# Designing a minibinder for a plasmid stabilization protein

The target was a plasmid stabilization protein from Bacillota.

Target sequence: MNQIYNVKWSESGLTELARMYGYPSEVKERIYNDSLKRLKHTPIQMARPIPFGEWEGYWARMGLYQVTLIFEVDDHNQTIWIDGIKHKRQDLYWRKSLQSEKNSDQ

Starting binder sequence: QAKPVPMTELSEAERASQEPSPEAVFRLLRKQERFLQREIKKVGGKPTKKQMRAIERKLDRAFARDVKAVQEAKAAREQ

Predicted starting complex, target first:
């Protein structure tokens, strides 16, 4: 019962995902899809509470491509809301890698 | 700097309006990427810092408008 959640992205979360301007849309799509699976089962087991700052009281957990998913838990509705996302400054690395993959079939 | 309101503090109606479908999300992200690439090309492919900020403001306004339109269309379909 308490281990399976519906995972959703709030408007705030989607806005922050979209603002990752150095990431191609297909990378953002993969991050989105992975988050739905990653947080579905026991979302807090591999997460850390955020102790202070603008996200104080939220949870942080690593997502695909080493992004940090910032979320809240609504146990009443068994729902996880992804409200934010942080990423490393590695735009050039990801662009180079994705350009290489687009030049091949994979 | 606007703080996001925790979803758990919103009403059920407000929370329900915040969930666009995955297909809609992907469509919006691809639209935004095309928009960004067009704006970058308009300035010669290497925007200055000031130009990039202007492009980003355009993207932010467009994305916010598009997300709300998708949410409103979803809510209307579910009535």
């Amino acid at each position: 019962m308490n281990q399976i959640y519906n995972v959703k992205w709030s408007e705030s979360g989607l806005t922050e995902l979209a603002r990752m301007y150095g990431y191609p849309s297909e990378v953002k799509e993969r991050i989105y899809n992975d988050s739905l699976k990653r947080l579905k089962h026991t979302p807090i087991q591999m997460a850390r509470p955020i102790p202070f700052g603008e996200w104080e009281g939220y949870w942080a957990r690593m997502g695909l491509y080493q992004v940090t998913l910032i979320f809240e838990v609504d146990d009443h509705n068994q729902t996880i809301w992804i409200d934010g996302i942080k990423h490393k400054r590695q735009d050039l690395y990801w662009r180079k890698s994705l350009q290489s993959e687009k030049n091949s079939d994979q | 700097q606007a703080k996001p309101v925790p979803m758990t503090e919103l009403s059920e109606a407000e929370r329900a309006s915040q969930e666009p479908s995955p297909e809609a999300v992907f469509r919006l992200l691809r639209k935004q990427e095309r928009f960004l690439q067009r704006e970058i090309k308009k300035v010669g492919g290497k925007p200055t810092k000031k130009q990039m900020r202007a492009i980003e403001r355009k993207l932010d306004r467009a994305f916010a408008r598009d997300v709300k339109a998708v949410q409103e269309a979803k809510a209307a379909r579910e009535q």

All structures and effects described here are unverified predictions from a structural model, computed rather than measured.

## Contacts along the target's helices

The first mutant changed binder glutamine 18 to asparagine and glutamine 32 to asparagine. Gln18 had hydrogen-bonded to the backbone of target Glu11, and Gln32 to target Lys28 and the backbone of Ala18. What the swaps produced was tighter predicted binding, and this mutant became the current lead. Asn18 kept its hydrogen bond, while Asn32 only grazed the target, so the contacts did not explain the gain.

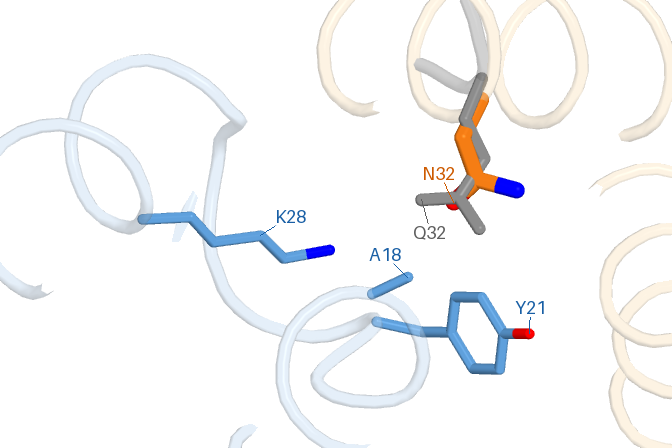
Glutamine 32 to asparagine near target Ala18, Tyr21 and Lys28, with the old side chain gray, the new one orange and target residues blue. Here and below, any dashes link polar atoms that lie close in one sampled model; the text follows the consensus of the predictions, so the two can differ.

Next, the binder was altered by swapping lysine 3 to arginine and phenylalanine 63 to tyrosine. Lys3 had rested against target Glu54, and Phe63, in the third helix, against target Leu14, Thr15 and Ala18. The modelled grip was loosened, and both swaps were dropped. Arg3 hardly reached target Glu54. Tyr63 kept the ring's contacts and hydrogen-bonded to the backbone of target Leu14. Burying a hydroxyl can be costly, but either swap could have been responsible.

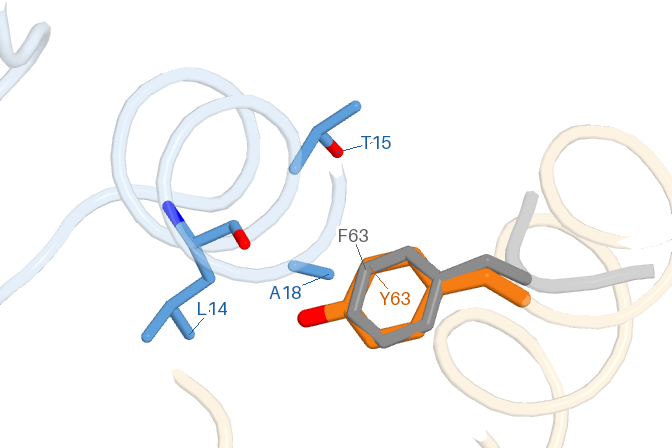
Phenylalanine 63 to tyrosine beside target Leu14, Thr15 and Ala18.

Swapping phenylalanine 63 to methionine tested the same ring alone. With the current lead as the baseline, it lowered predicted affinity and was discarded. Met63 retained only target Ala18, and binder Asp60 shifted its packing from target Arg19 to Tyr21. A slender, flexible chain probably could not cover the patch as the ring had.

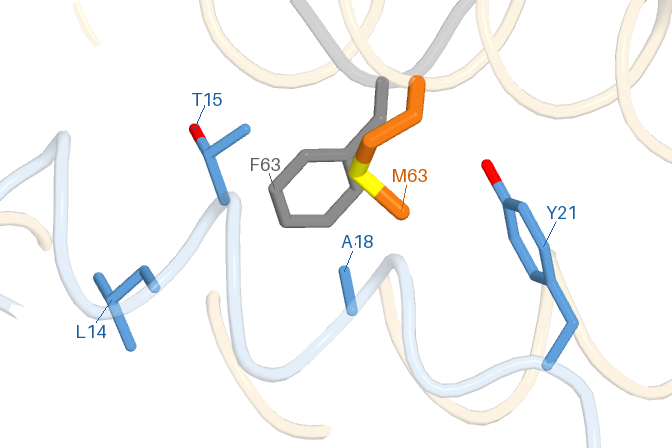
Phenylalanine 63 to methionine with target Leu14, Thr15, Ala18 and Tyr21.

## The edge of the target's strands

Binder Glu19, in a loop, lay against target Trp81 and formed a salt bridge with target Lys8. In the glutamate 19 to aspartate mutant, predicted recognition of the target was about equal to that of the current lead, which stayed in place. Asp19 lost the tryptophan contact but kept the salt bridge, suggesting that charge mattered more than reach.

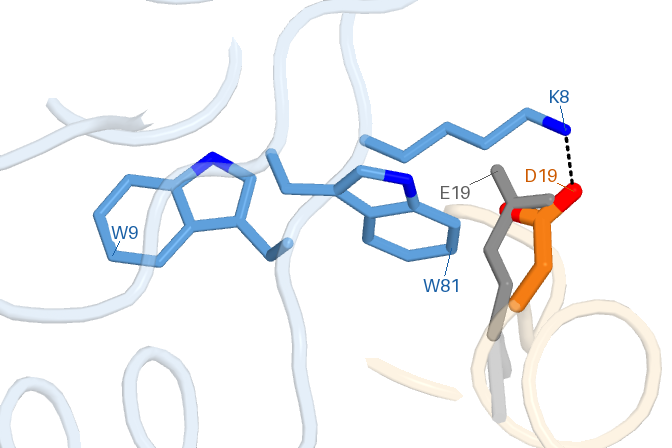
Glutamate 19 to aspartate near target Lys8, Trp9 and Trp81.

The next mutant combined proline 6 to arginine with arginine 15 to lysine. Pro6, in the binder's N-terminal loop, had only brushed target Tyr58 and Glu72. Arg15, in the first helix, had paired with target Asp74 and leaned on Trp81. The swaps seemed to help modelled binding, and both entered the current lead. Arg6 hydrogen-bonded to the backbone of target Glu56 and lay along Gly57, Tyr58 and Glu72, while Lys15 preserved the salt bridge. Binder Glu12 gained a hydrogen bond to target Asn77, though it also approached the like-charged Asp74. Arginine's reach was a plausible benefit, but neither swap was tested alone.

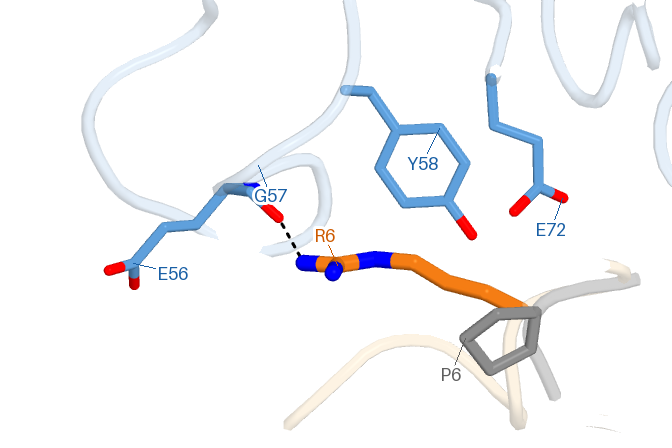
Proline 6 to arginine beside target Glu56, Gly57, Tyr58 and Glu72.

Those first-helix contacts with target Asn77 and Asp74 were then revisited by swapping glutamate 12 to arginine and lysine 15 to leucine. Against the current lead, the mutant roughly tied on predicted affinity and was not adopted. In a shifted pose, Arg12 formed salt bridges with target Glu72 and Asp83 and met Trp81. Leu15 had no stable partner, however, and binder Met7 lost packing and its backbone hydrogen bond to target Glu72. Gains and losses may have cancelled.

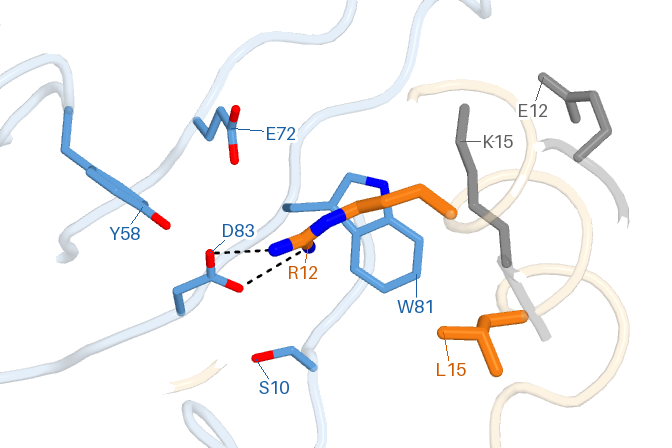
Glutamate 12 to arginine and lysine 15 to leucine near target Ser10, Tyr58, Glu72, Trp81 and Asp83, with the old binder laid onto the new pose.

## The binder's second helix and N-terminal loop

Phenylalanine 26 to tyrosine was paired with asparagine 32 to valine. Phe26 had lain against target Glu29, Tyr32 and Asn33, while Asn32 skimmed target Ala18 and Tyr21. What these swaps produced was weaker predicted binding, so neither was kept. Tyr26 hydrogen-bonded to target Asn33 but left Tyr32, and Val32 met target Ala18. The pose moved, separating binder Pro22 from target Tyr32, and binder Pro20 and Val25 from target Leu14. The lost hydrophobic packing probably outweighed the new contacts.

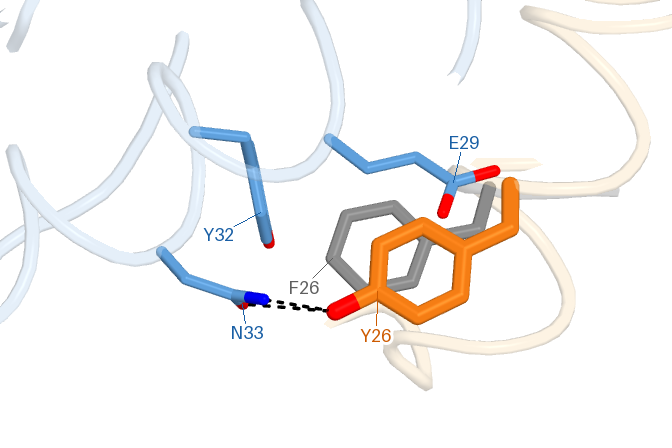
Phenylalanine 26 to tyrosine with target Glu29, Tyr32 and Asn33.

The binder was next altered by threonine 8 to serine and asparagine 32 to methionine. Thr8 had hydrogen-bonded to target Glu72 through both backbone and side chain, and nestled against Glu72 and Asp74; Asn32 had made only glancing contact. The computed grip was greatly loosened, and the mutant was rejected. Ser8 kept the hydrogen bonds but lost the packing, and Met32 added no firm contact. As the pose shifted, binder Val25 left target Tyr32 and binder Phe63 left target Leu14. Threonine's methyl group may have helped seat the loop, although the methionine could also have caused the loss.

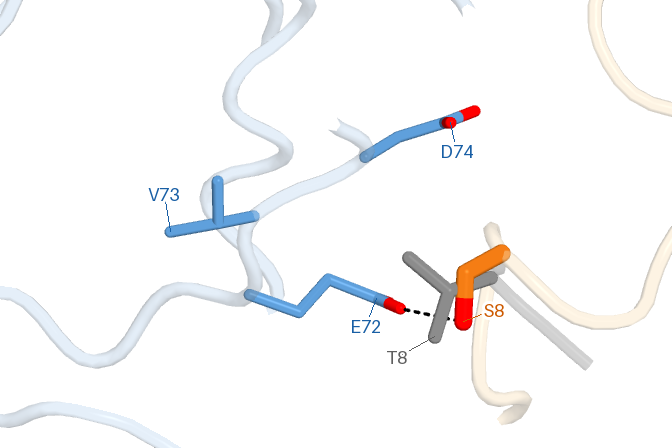
Threonine 8 to serine beside target Glu72, Val73 and Asp74.

Another mutant carried arginine 6 to serine and glutamate 12 to glutamine. Arg6 had stretched along target Glu56 to Tyr58, and Glu12 had bonded to target Asn77 close to Asp74. With the current lead as the baseline, predicted affinity stayed about level, and the lead was retained. Ser6 made no lasting contact, while Gln12 settled against target Asp74 and Trp81. The pose shifted, costing binder Met7 and Thr8 their backbone bonds to target Glu72, but binder Lys15 gained salt bridges to target Glu72 and Asp83. This acidic surface apparently allowed alternative arrangements of similar merit.

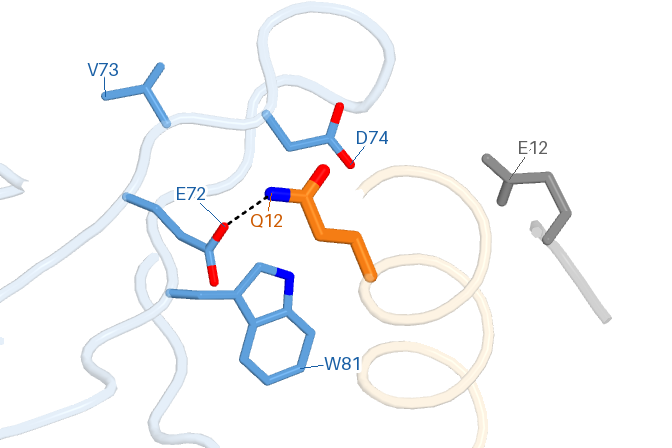
Glutamate 12 to glutamine near target Glu72, Val73, Asp74 and Trp81, with the old binder laid onto the new pose.

## Around target Tyr21, Glu11 and Leu14

Glutamate 12 to lysine was combined with leucine 59 to lysine. Glu12 had bonded to target Asn77, and Leu59, in the third helix, had rested on target Tyr21. Modelled recognition was poorer than in the current lead, and both swaps were set aside. The pose shifted and Lys12 found no steady partner. Lys59 gave up the tyrosine and hydrogen-bonded to the backbone of target Ala18, close to target Lys28. Trading a hydrophobic contact for charge repulsion was a likely cost, though it was not isolated.

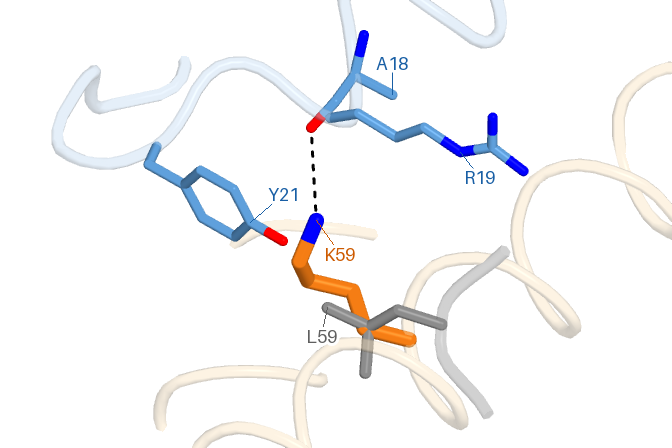
Leucine 59 to lysine near target Ala18, Arg19 and Tyr21.

Farther along that helix, Val67 sat against target Glu11. Swapping valine 67 to alanine seemed to hurt predicted binding badly, so valine stayed. Ala67 scarcely reached the glutamate, and binder Lys68 lost contact with it too. Even a charged residue offers hydrocarbon surface for packing, and valine's branches probably covered what alanine could not.

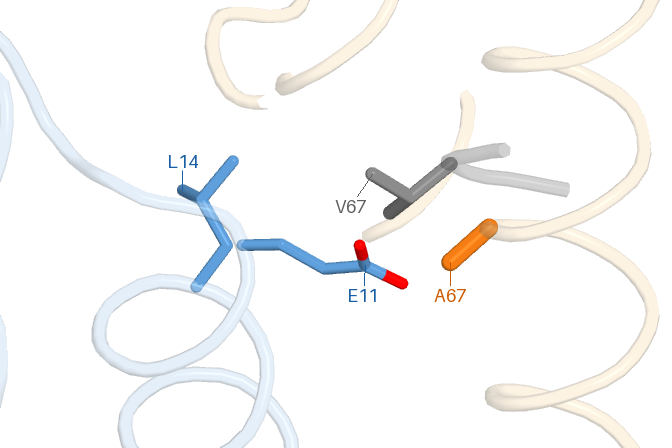
Valine 67 to alanine beside target Glu11 and Leu14.

Binder Pro20, in the loop before the second helix, touched target Leu14. Against the current lead, the proline 20 to phenylalanine mutant won on predicted affinity and took its place. Phe20 spanned both target Glu11 and Leu14, and binder Leu29 gained contact with target Leu17, although some packing elsewhere was lost. The larger ring probably buried more of the target helix.

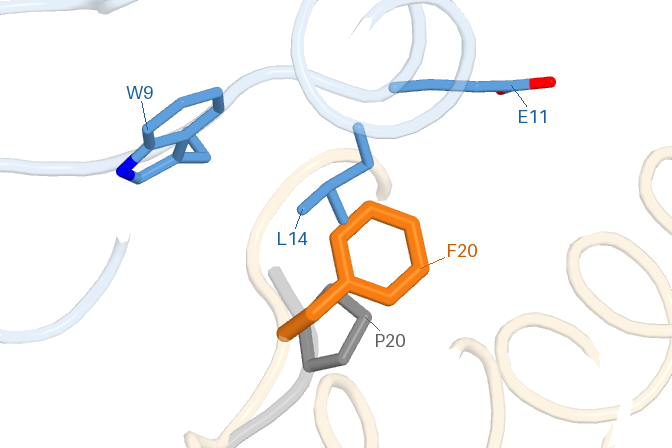
Proline 20 to phenylalanine with target Trp9, Glu11 and Leu14.

## Target Ser25, Glu29 and the neighbouring helix

Binder Arg30, in the second helix, formed a salt bridge with target Glu29. What arginine 30 to glutamine produced was essentially unaltered predicted binding, and the current lead stood. Gln30 hydrogen-bonded to the same glutamate, suggesting that a neutral polar partner sufficed.

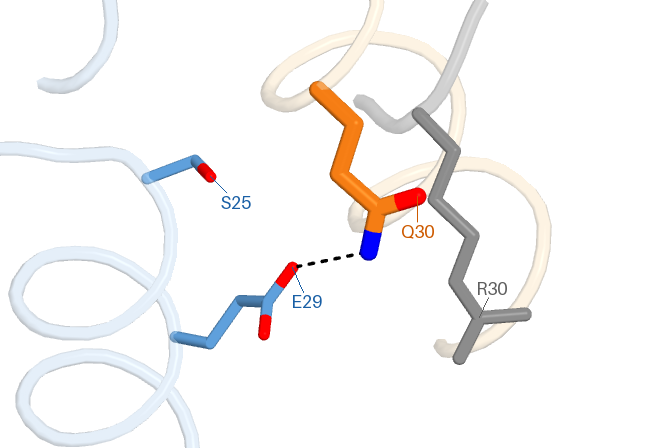
Arginine 30 to glutamine near target Ser25 and Glu29.

The binder was then altered by phenylalanine 63 to leucine, replacing the ring that covered target Leu14, Thr15 and Ala18. Its predicted grip was loosened, and the swap was dropped. Leu63 kept target Thr15 and Ala18 but, like methionine, missed Leu14. Hydrophobicity alone was apparently insufficient, and the tyrosine mutant had hinted that even a modified ring might be unwelcome.

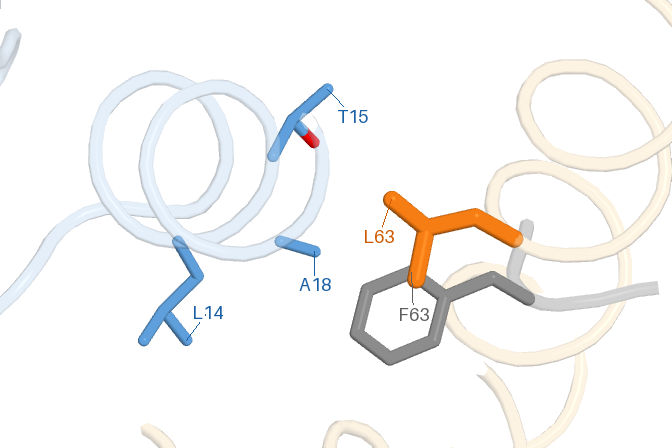
Phenylalanine 63 to leucine beside target Leu14, Thr15 and Ala18.

Phenylalanine 20 to leucine was tried together with glutamate 33 to proline. Phe20 had covered target Glu11 and Leu14. Glu33, in the second helix, had touched target Pro24 and hydrogen-bonded to the side chain and backbone of Ser25. Relative to the current lead, the swaps sharply lowered predicted affinity and were rejected. No reliable binding arrangement emerged, so new contacts could not be assigned. Proline lacks a backbone amide hydrogen and may have disrupted the helix, though losing the ring could have contributed.

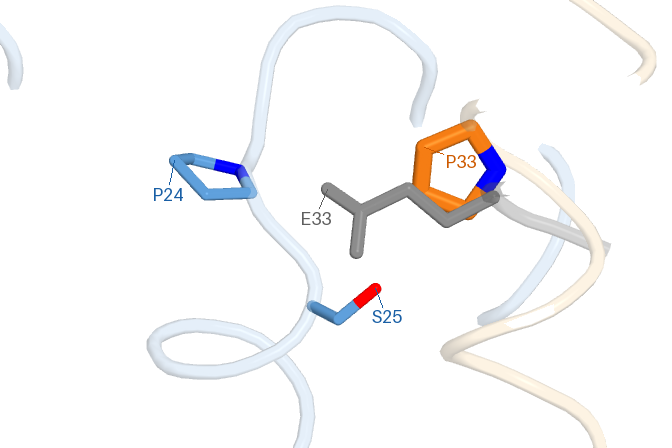
Glutamate 33 to proline near target Pro24 and Ser25.

Swapping arginine 30 to lysine again changed the partner of target Glu29. Computed recognition was about equal to that of the current lead, so arginine remained. Lys30 preserved the salt bridge, consistent with a site that accepted several polar side chains.

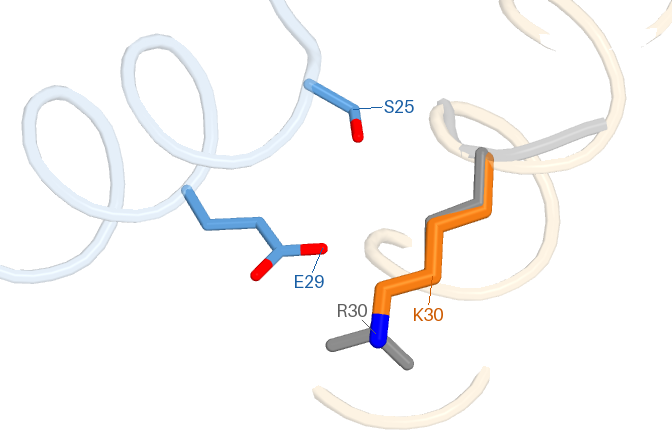
Arginine 30 to lysine near target Ser25 and Glu29.

## What the predictions favor

The best design carried proline 6 to arginine, arginine 15 to lysine, glutamine 18 to asparagine, proline 20 to phenylalanine and glutamine 32 to asparagine. It was predicted to bind far better than the starting binder, with a confidently modelled interface.

Final binder sequence: QAKPVRMTELSEAEKASNEFSPEAVFRLLRKNERFLQREIKKVGGKPTKKQMRAIERKLDRAFARDVKAVQEAKAAREQ

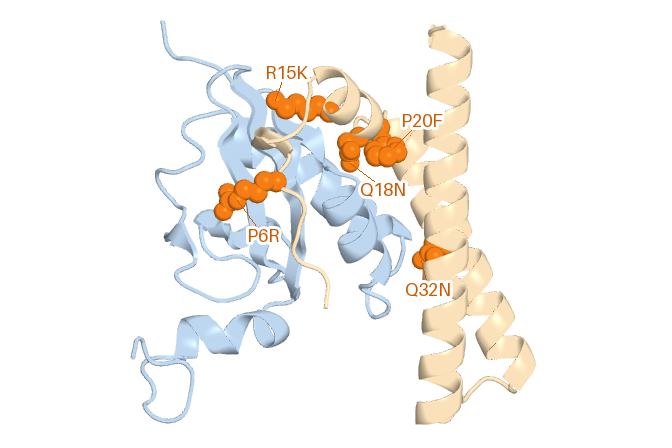
The whole final complex, with the target pale blue, the binder pale orange and side chains that differ from the start shown as orange spheres.

The predictions favored generous hydrophobic coverage of the target helix bearing Glu11, Leu14, Thr15 and Ala18. Single swaps supported phenylalanine at binder positions 20 and 63 and valine at 67. Paired swaps suggested, less firmly, keeping binder Phe26 against target Tyr32, Leu59 against target Tyr21, Thr8 against target Glu72 and Glu33 against target Ser25.

Charged contacts were more forgiving. Target Lys8 accepted either acid at binder position 19, and target Glu29 accepted arginine, lysine or glutamine at position 30. Binder Arg6 and Lys15 suited the acidic surface around target Glu72 and Asp74, though mutants lacking either could break even.

The predictions argued most clearly against smaller side chains at binder positions 63 and 67. More tentatively, they warned against a positive charge near target Lys28, proline within the binder's second helix, and trading established packing for a new hydrogen bond.